# Designing a minibinder against a Variovorax DUF1488 domain-containing protein

Target sequence: MTNAINLKDSHLIEFSVYSGGQRIICFIRYEALKDHLGATSGSVVDVLEANRGCIDPVAIRVANRTPDGGHVIVETSDL

Starting binder: MSRKSKKKILDIYILLADEIEKRFISKDQKEILQDFKDLAKKAKEADLSTEQWFDLYDFLRDLLQELDNQ

Co-folded model of the target and the binder:
């Protein structure tokens, strides 16, 4: 399991989830963390890490509906 | 690995490399990063395993995390 990575210029957090033994690289928008989980720009990584139990299942559902080759991005509406 | 999966991972690899470049990094680090960008472009033609791709990707993740921890 790898720590989340802050993509400051893209306003995304990169994190990996594991489903069926497969690593899936996922992203979540700063907006989703700010609007639904009370993050600020300075706290987005901490808020993500504190909420992985909620967010990881959401990311897996997004991955399951994402076409092959598409990027897995958790949007504000997914939370 | 499928062609769509290779393109997806390459896109993510380049995105991470671009984020690293925007941190104030040294000339030596920029040269190393450019070498990794060049390798990733050539790796589309190479038959790298999924493990080899993640190893290259995780190197860049570790570099970015080190820069952010300074």
């Amino acid at each position: 399991m790898t720590n989340a990575i802050n993509l400051k210029d893209s306003h995304l957090i990169e994190f990996s989830v594991y489903s069926g033994g497969q690593r899936i690289i996922c992203f979540i928008r700063y907006e989703a963390l700010k609007d639904h989980l009370g993050a600020t720009s300075g706290s987005v990584v901490d808020v993500l890490e504190a909420n992985r139990g909620c967010i990881d299942p959401v990311a897996i559902r997004v991955a399951n509906r994402t076409p092959d080759g598409g990027h897995v991005i958790v949007e504000t509406s997914d939370l | 690995m499928s062609r769509k999966s290779k393109k997806k991972i390459l896109d993510i690899y380049i995105l991470l490399a671009d984020e690293i470049e925007k941190r104030f990094i040294s000339k030596d680090q920029k040269e190393i990063l450019q070498d990794f960008k060049d390798l990733a472009k050539k790796a589309k033609e190479a038959d790298l395993s999924t493990e080899q791709w993640f190893d290259l990707y995780d190197f860049l993740r570790d570099l970015l995390q080190e820069l952010d921890n300074q």

All structures and binding changes here are computed predictions, not measurements.

## The binder's helices 1 and 3

What is your verdict on the binder change E19->V: a help, a hindrance or neither for predicted binding?

Result: A large hindrance. On helix 1, E19 hydrogen-bonds to the backbone of target K8, D9 and S10. Valine keeps only the contact with target L7, and binder K22 loses its salt bridge to D9. Giving up these polar bonds with little in return probably explains the drop.

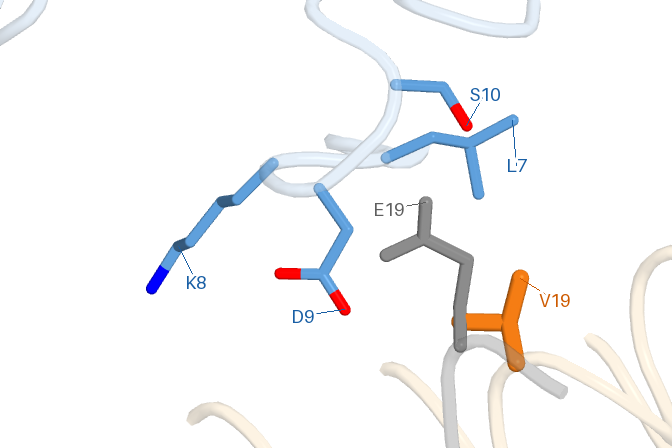
E19->V beside target L7, K8, D9 and S10, with the old side chain gray, the new one orange and target residues blue. The close-ups each come from a single predicted structure, whose polar contacts are dashed; only those that persist from model to model count as bonds in the text.

True or false: K8->R, L15->I, F54->A and D68->N together cost the binder predicted affinity.

Result: True, and heavily. Binder R8 keeps a hydrogen bond to target G70 but no longer rests against the G69–H71 loop, and I15 loses target L7. On helix 3, A54 gives up phenylalanine's contact with target R23 and I25, while N68 trades a salt bridge to target K8 for a bond to N6's backbone. Lost packing may be responsible, but no single change can be blamed.

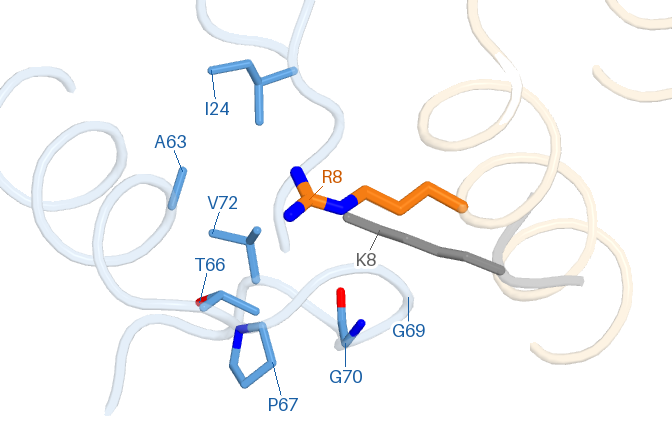
K8->R near target T66, P67, G69 and G70.

Would K8->R, D11->S, E19->Q and R61->H strengthen the modelled grip?

Result: No, it weakens greatly. The variant has no reliable placement on the target, so its contacts are unknown. It alters both E19's hydrogen-bonding group and binder R61, which pairs with target E14.

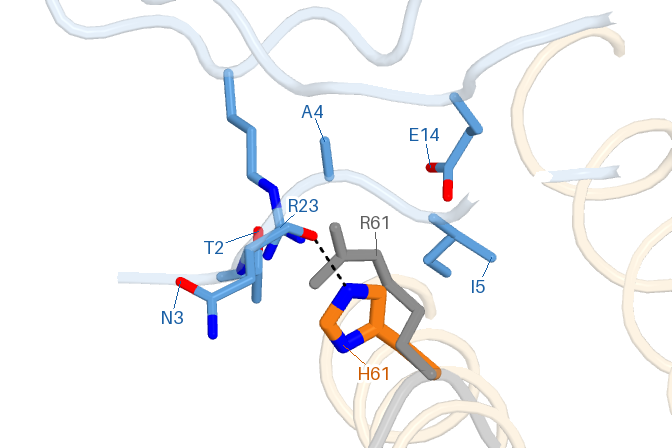
R61->H near target N3, I5, E14 and R23.

Is R61->Y alone a predicted help, a hindrance or neither?

Result: A severe hindrance, leaving the binding position uncertain. From helix 3, R61 bonds to target N3's backbone, lies against I5 and forms a salt bridge with E14. Tyrosine lacks the charge and flexibility that probably let arginine do all this.

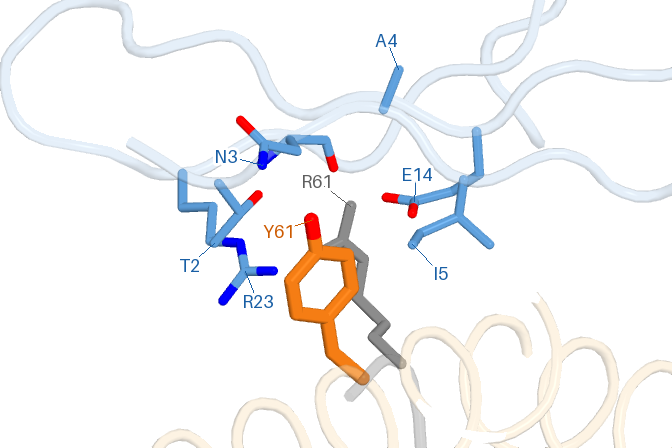
R61->Y laid onto the earlier design's pose, near target N3, I5 and E14.

True or false: I12->G with Y57->R lowers expected binding.

Result: True, sharply, and no dependable complex emerges. Binder I12 covers target I25, F27 and H71, while Y57 lies against I25 and hydrogen-bonds to E14. Glycine may loosen helix 1, and arginine removes an aromatic face; either could matter.

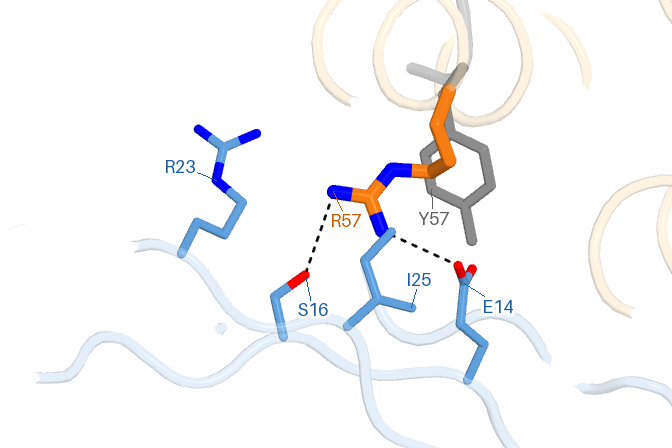
Y57->R near target E14, R23 and I25.

Would K4->E, E19->T, D58->I and Q65->M tighten the predicted hold?

Result: No, it is far weaker, with no trustworthy arrangement. The changes put an acid near target D68, shorten binder residue 19, remove D58's salt bridge to target R23 and replace Q65 beside target I5. Their effects cannot be separated.

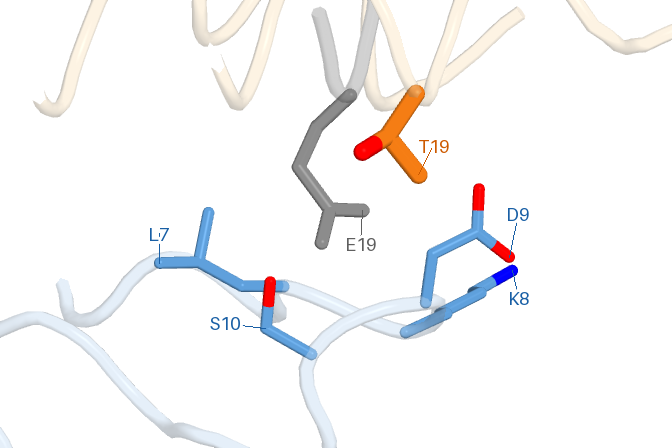
E19->T laid onto the earlier design's pose, near target L7, K8, D9 and S10.

## Along helix 1

Your verdict on S2->T for computed binding: help, hindrance or neither?

Result: Neither, really. At the tip of helix 1, both residues merely graze target D68, so an extra methyl group probably matters little. The starting design remains the running best.

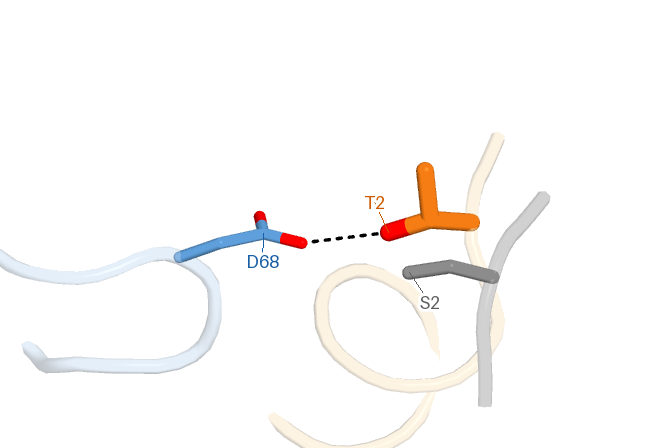
S2->T near target D68.

True or false: I12->A with I14->E sacrifices predicted binding.

Result: False; it gains, and this variant becomes the running best. Binder A12 still meets target I25 and F27 but lets go of H71, while position 14 makes no lasting contact before or after. Binder K4 gains a salt bridge to target D68, and binder K8 shifts toward P67. A smaller residue 12 may let the helix settle differently, though neither change is tested alone.

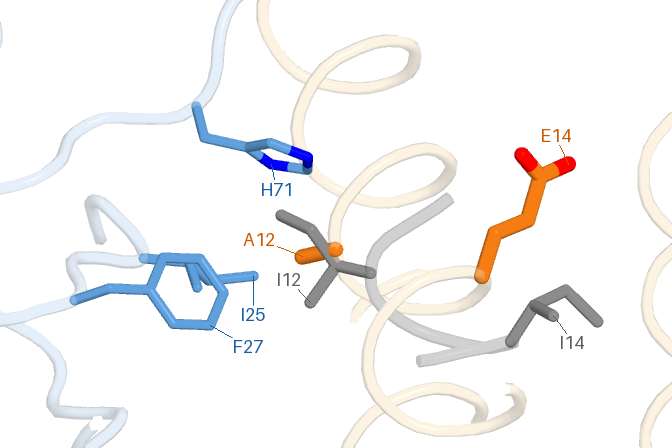
I12->A and I14->E, with target I25, F27 and H71.

Would D11->N, A12->L, K22->T and L64->V improve the modelled grip?

Result: No, it weakens greatly. Binder N11 only brushes target H71, L12 regains contact with it, and V64 still meets target I5. T22 reduces a salt bridge with target D9 to a hydrogen bond, and binder K4 loses its bridge to D68. The lost charge pairs are a plausible cause.

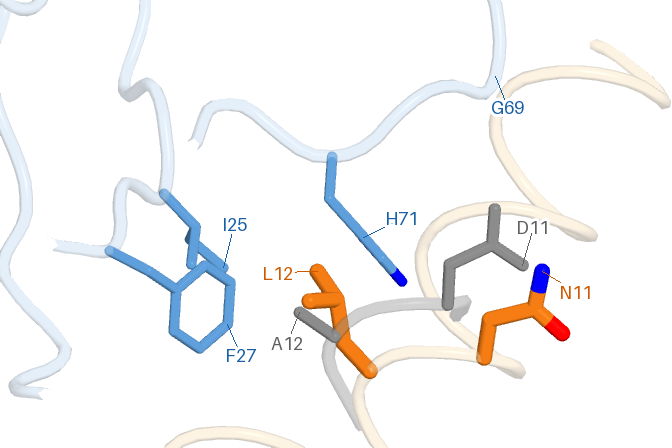
A12->L and D11->N near target I25, F27, G69 and H71.

How would you call L16->F with E19->M: a predicted help, a hindrance or neither?

Result: A major hindrance, with no credible docking. Both binder positions touch target L7. Phenylalanine may crowd it, and methionine cannot reproduce glutamate's hydrogen bonds.

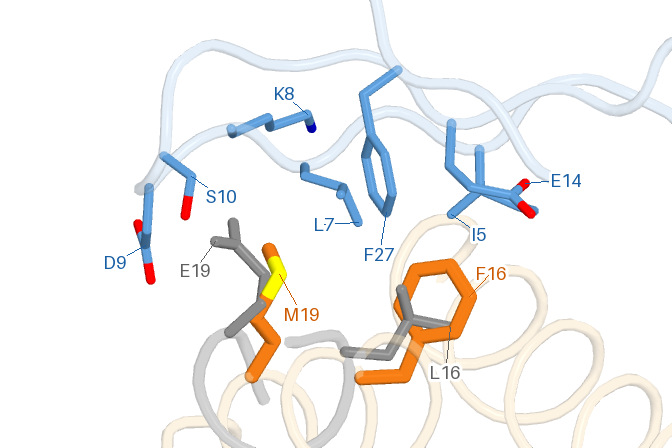
E19->M and L16->F near target L7, K8, D9, S10 and F27.

True or false: A12->V, L15->E, E19->D and K22->A reduce expected affinity.

Result: True, by a lot, and the placement becomes unreliable. Binder E15 puts charge where leucine met target F27 and H71. Meanwhile V12 adds bulk, D19 shortens the acid's reach and A22 cannot pair with target D9. Any of these could contribute.

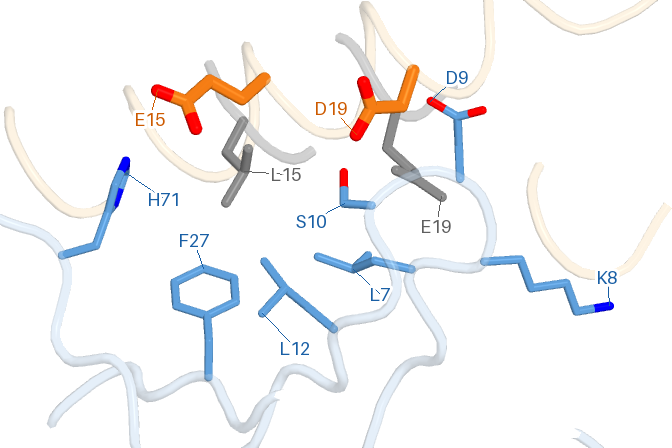
E19->D and L15->E laid onto the earlier design's pose, near target L7, D9, F27 and H71.

## The far half of helix 3

Would D68->Y strengthen predicted binding?

Result: No, it falls steeply. In the running best, binder D68 only skims target N6 and K8. Tyrosine leans on that K8 and bonds to its backbone, while the binder's own K8 swaps a bond to target G70 for one to T66. These contacts do not explain the loss.

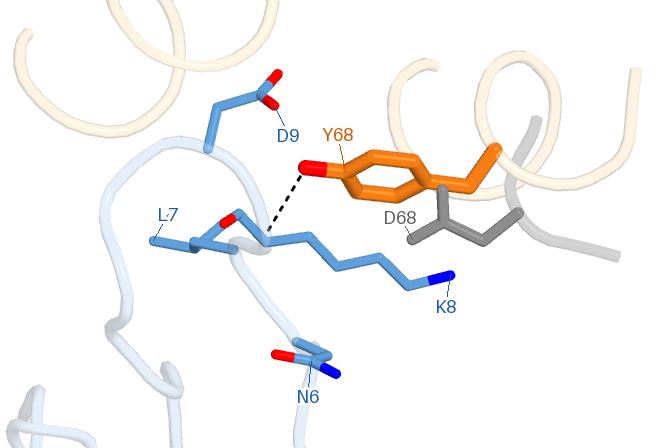
D68->Y near target N6, L7, K8 and D9.

Is D58->P a help, a hindrance or neither for modelled binding?

Result: A large hindrance, with no convincing bound position. Proline removes the salt bridge to target R23 and probably distorts helix 3 between binder Y57 and R61.

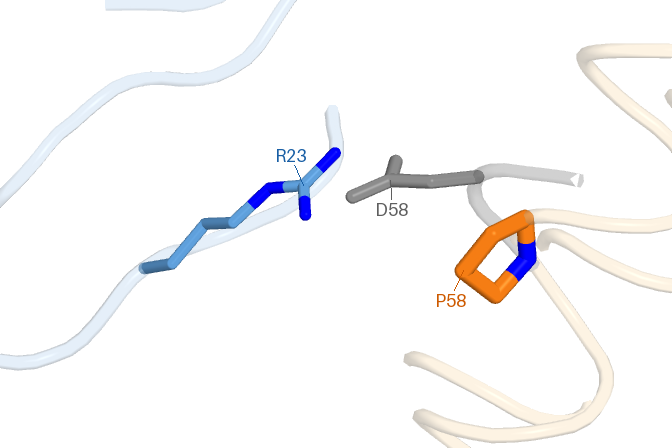
D58->P near target R23.

## Facing the target's T66–H71 loop

True or false: K8->E with D11->A costs predicted binding.

Result: False; it stays about level. Binder E8 abandons lysine's backbone bonds to target P67, D68 and G70, and A11 only grazes the loop. Those bonds seem dispensable, or are offset by new contacts such as binder K22's with target S10. Neither change is kept.

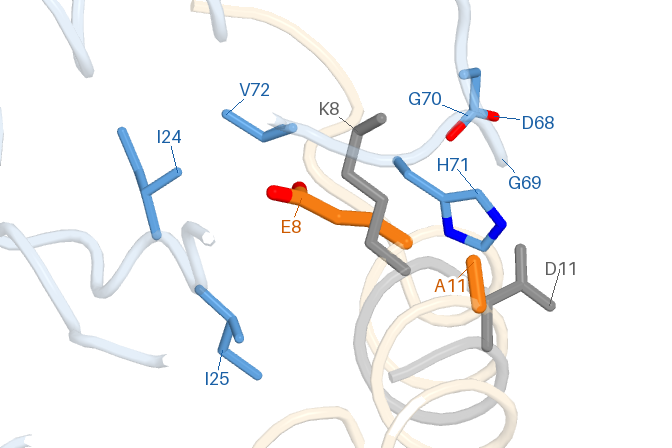
K8->E and D11->A near target D68, G69, G70 and H71.

Would D11->S by itself firm up the computed grip?

Result: Yes, and it joins the running best. Aspartate hardly reaches the loop, whereas serine hydrogen-bonds to target H71 and the backbone of G69 and G70. A small, neutral hydroxyl seems to suit this close approach. Its earlier appearance alongside R61->H shows how a combination can hide a useful change.

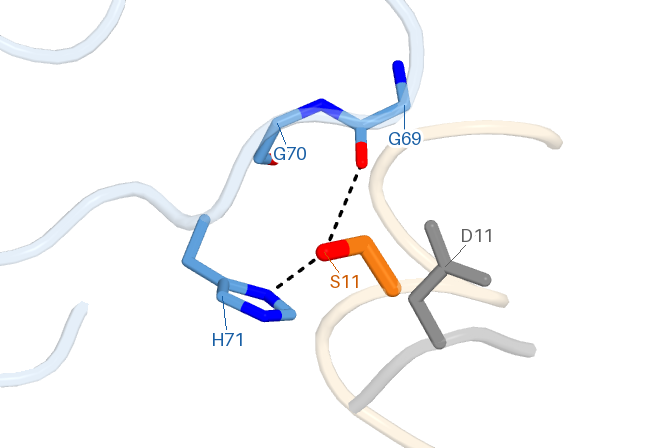
D11->S beside target G69, G70 and H71.

## The surface around target I25

Your call on F54->E for predicted binding: help, hindrance or neither?

Result: A serious hindrance. On helix 3, F54 rests against target R23 and I25. Glutamate loses I25 and scarcely reaches R23 despite their opposite charges. Nonpolar coverage appears to be what counts.

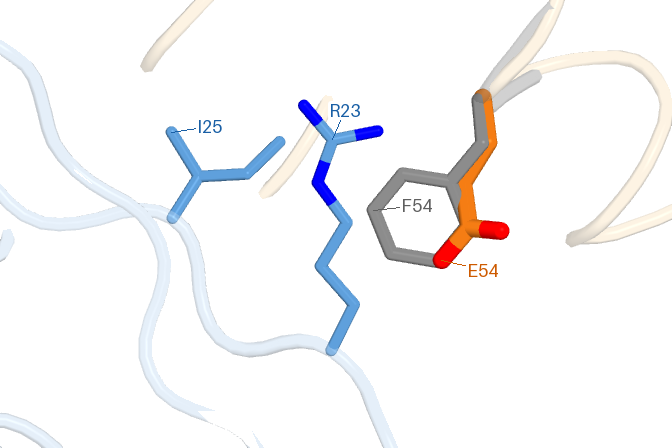
F54->E near target R23 and I25.

True or false: Y57->E gives up expected affinity.

Result: True, a great deal. Glutamate still touches target I25, but replaces tyrosine's hydrogen bond to target E14 with a nearby like charge. It gains a salt bridge to target R23 as binder D58 loses its own, so the likely net effect is added repulsion.

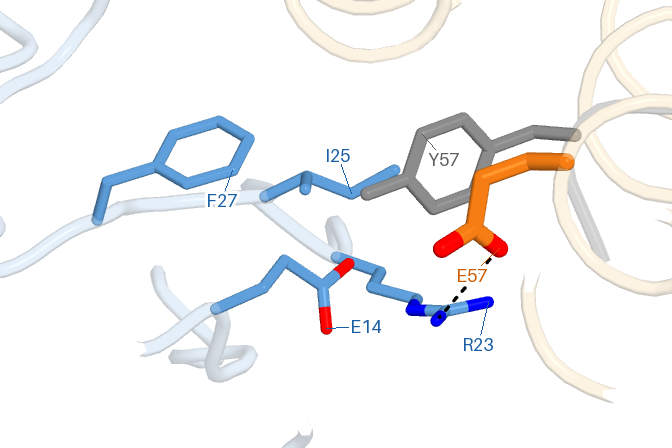
Y57->E near target E14, R23, I25 and F27.

## Around target L7 and F27

Would E19->A, S26->K, L64->M and D68->N strengthen the predicted hold?

Result: Yes, and all four enter the running best. Binder A19 keeps only target L7, but K26 forms a salt bridge with target D9, where serine had no stable contact. M64 preserves the contacts with target I5 and L7, and N68 bonds to N6's backbone while resting on K8.

So E19 is replaceable after all. Unlike the lone valine change, this variant supplies new polar contacts as it removes an acid near D9. That may explain the difference, though no change earns the credit alone.

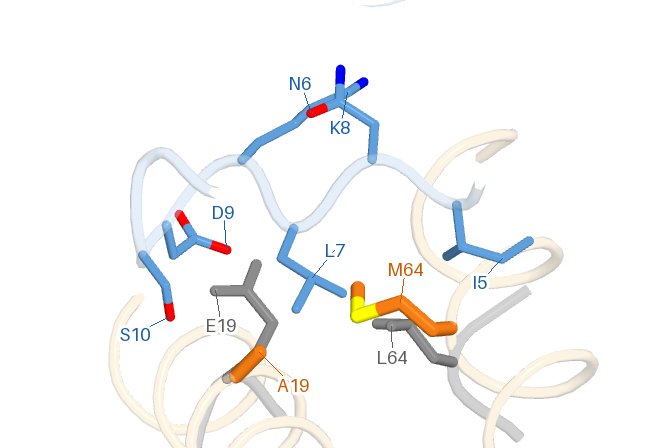
E19->A and L64->M near target I5, L7, K8 and D9.

And L15->I: a modelled help, a hindrance or neither?

Result: Neither, really. On helix 1, both side chains meet target F27, H71 and I73, so this patch seems to accept either shape. Leucine stays.

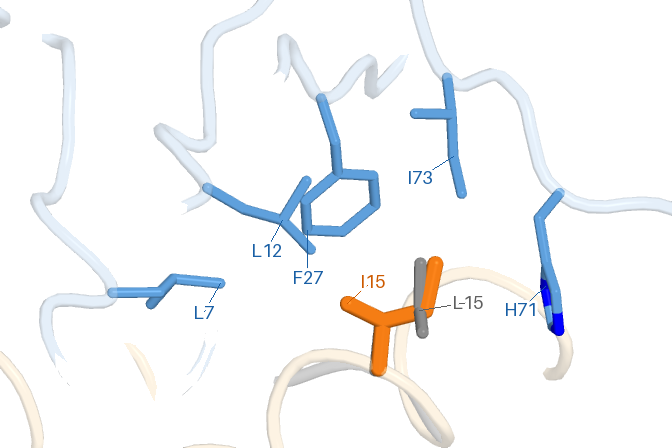
L15->I near target F27, H71 and I73.

## What this target wants

The best design overall carries D11->S, I12->A, I14->E, E19->A, S26->K, L64->M and D68->N, and is predicted to bind far better than the start.

Final binder: MSRKSKKKILSAYELLADAIEKRFIKKDQKEILQDFKDLAKKAKEADLSTEQWFDLYDFLRDLMQELNNQ

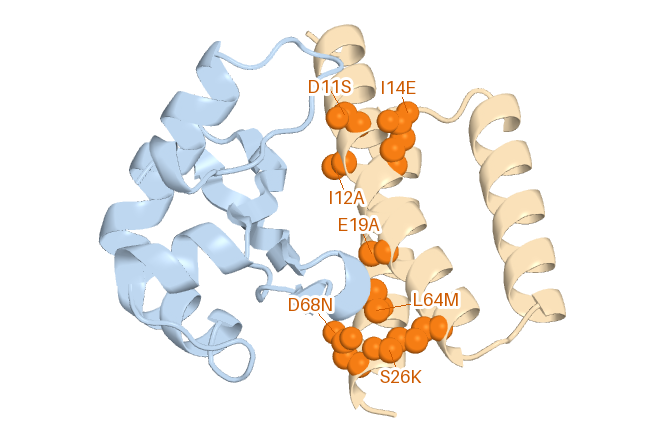
The final complex, with the target pale blue, the binder pale orange and changed side chains as orange spheres.

On binder helix 3, the predictions favor nonpolar F54 over target I25, Y57 and R61 bonding to target E14, and D58 opposite target R23. Leucine or methionine at 64 covers target I5 and L7.

On helix 1, they favor serine at 11 against the target's G69–H71 loop, and leucine or isoleucine at 15 against F27. Alanines at 12 and 19, lysine at 26 facing target D9, and asparagine at 68 on helix 3 are supported only in combinations.

The predictions argue against acids at binder positions 54 and 57, proline at 58, tyrosine at 61 or 68, and removing E19's hydrogen bonds without supplying other polar contacts.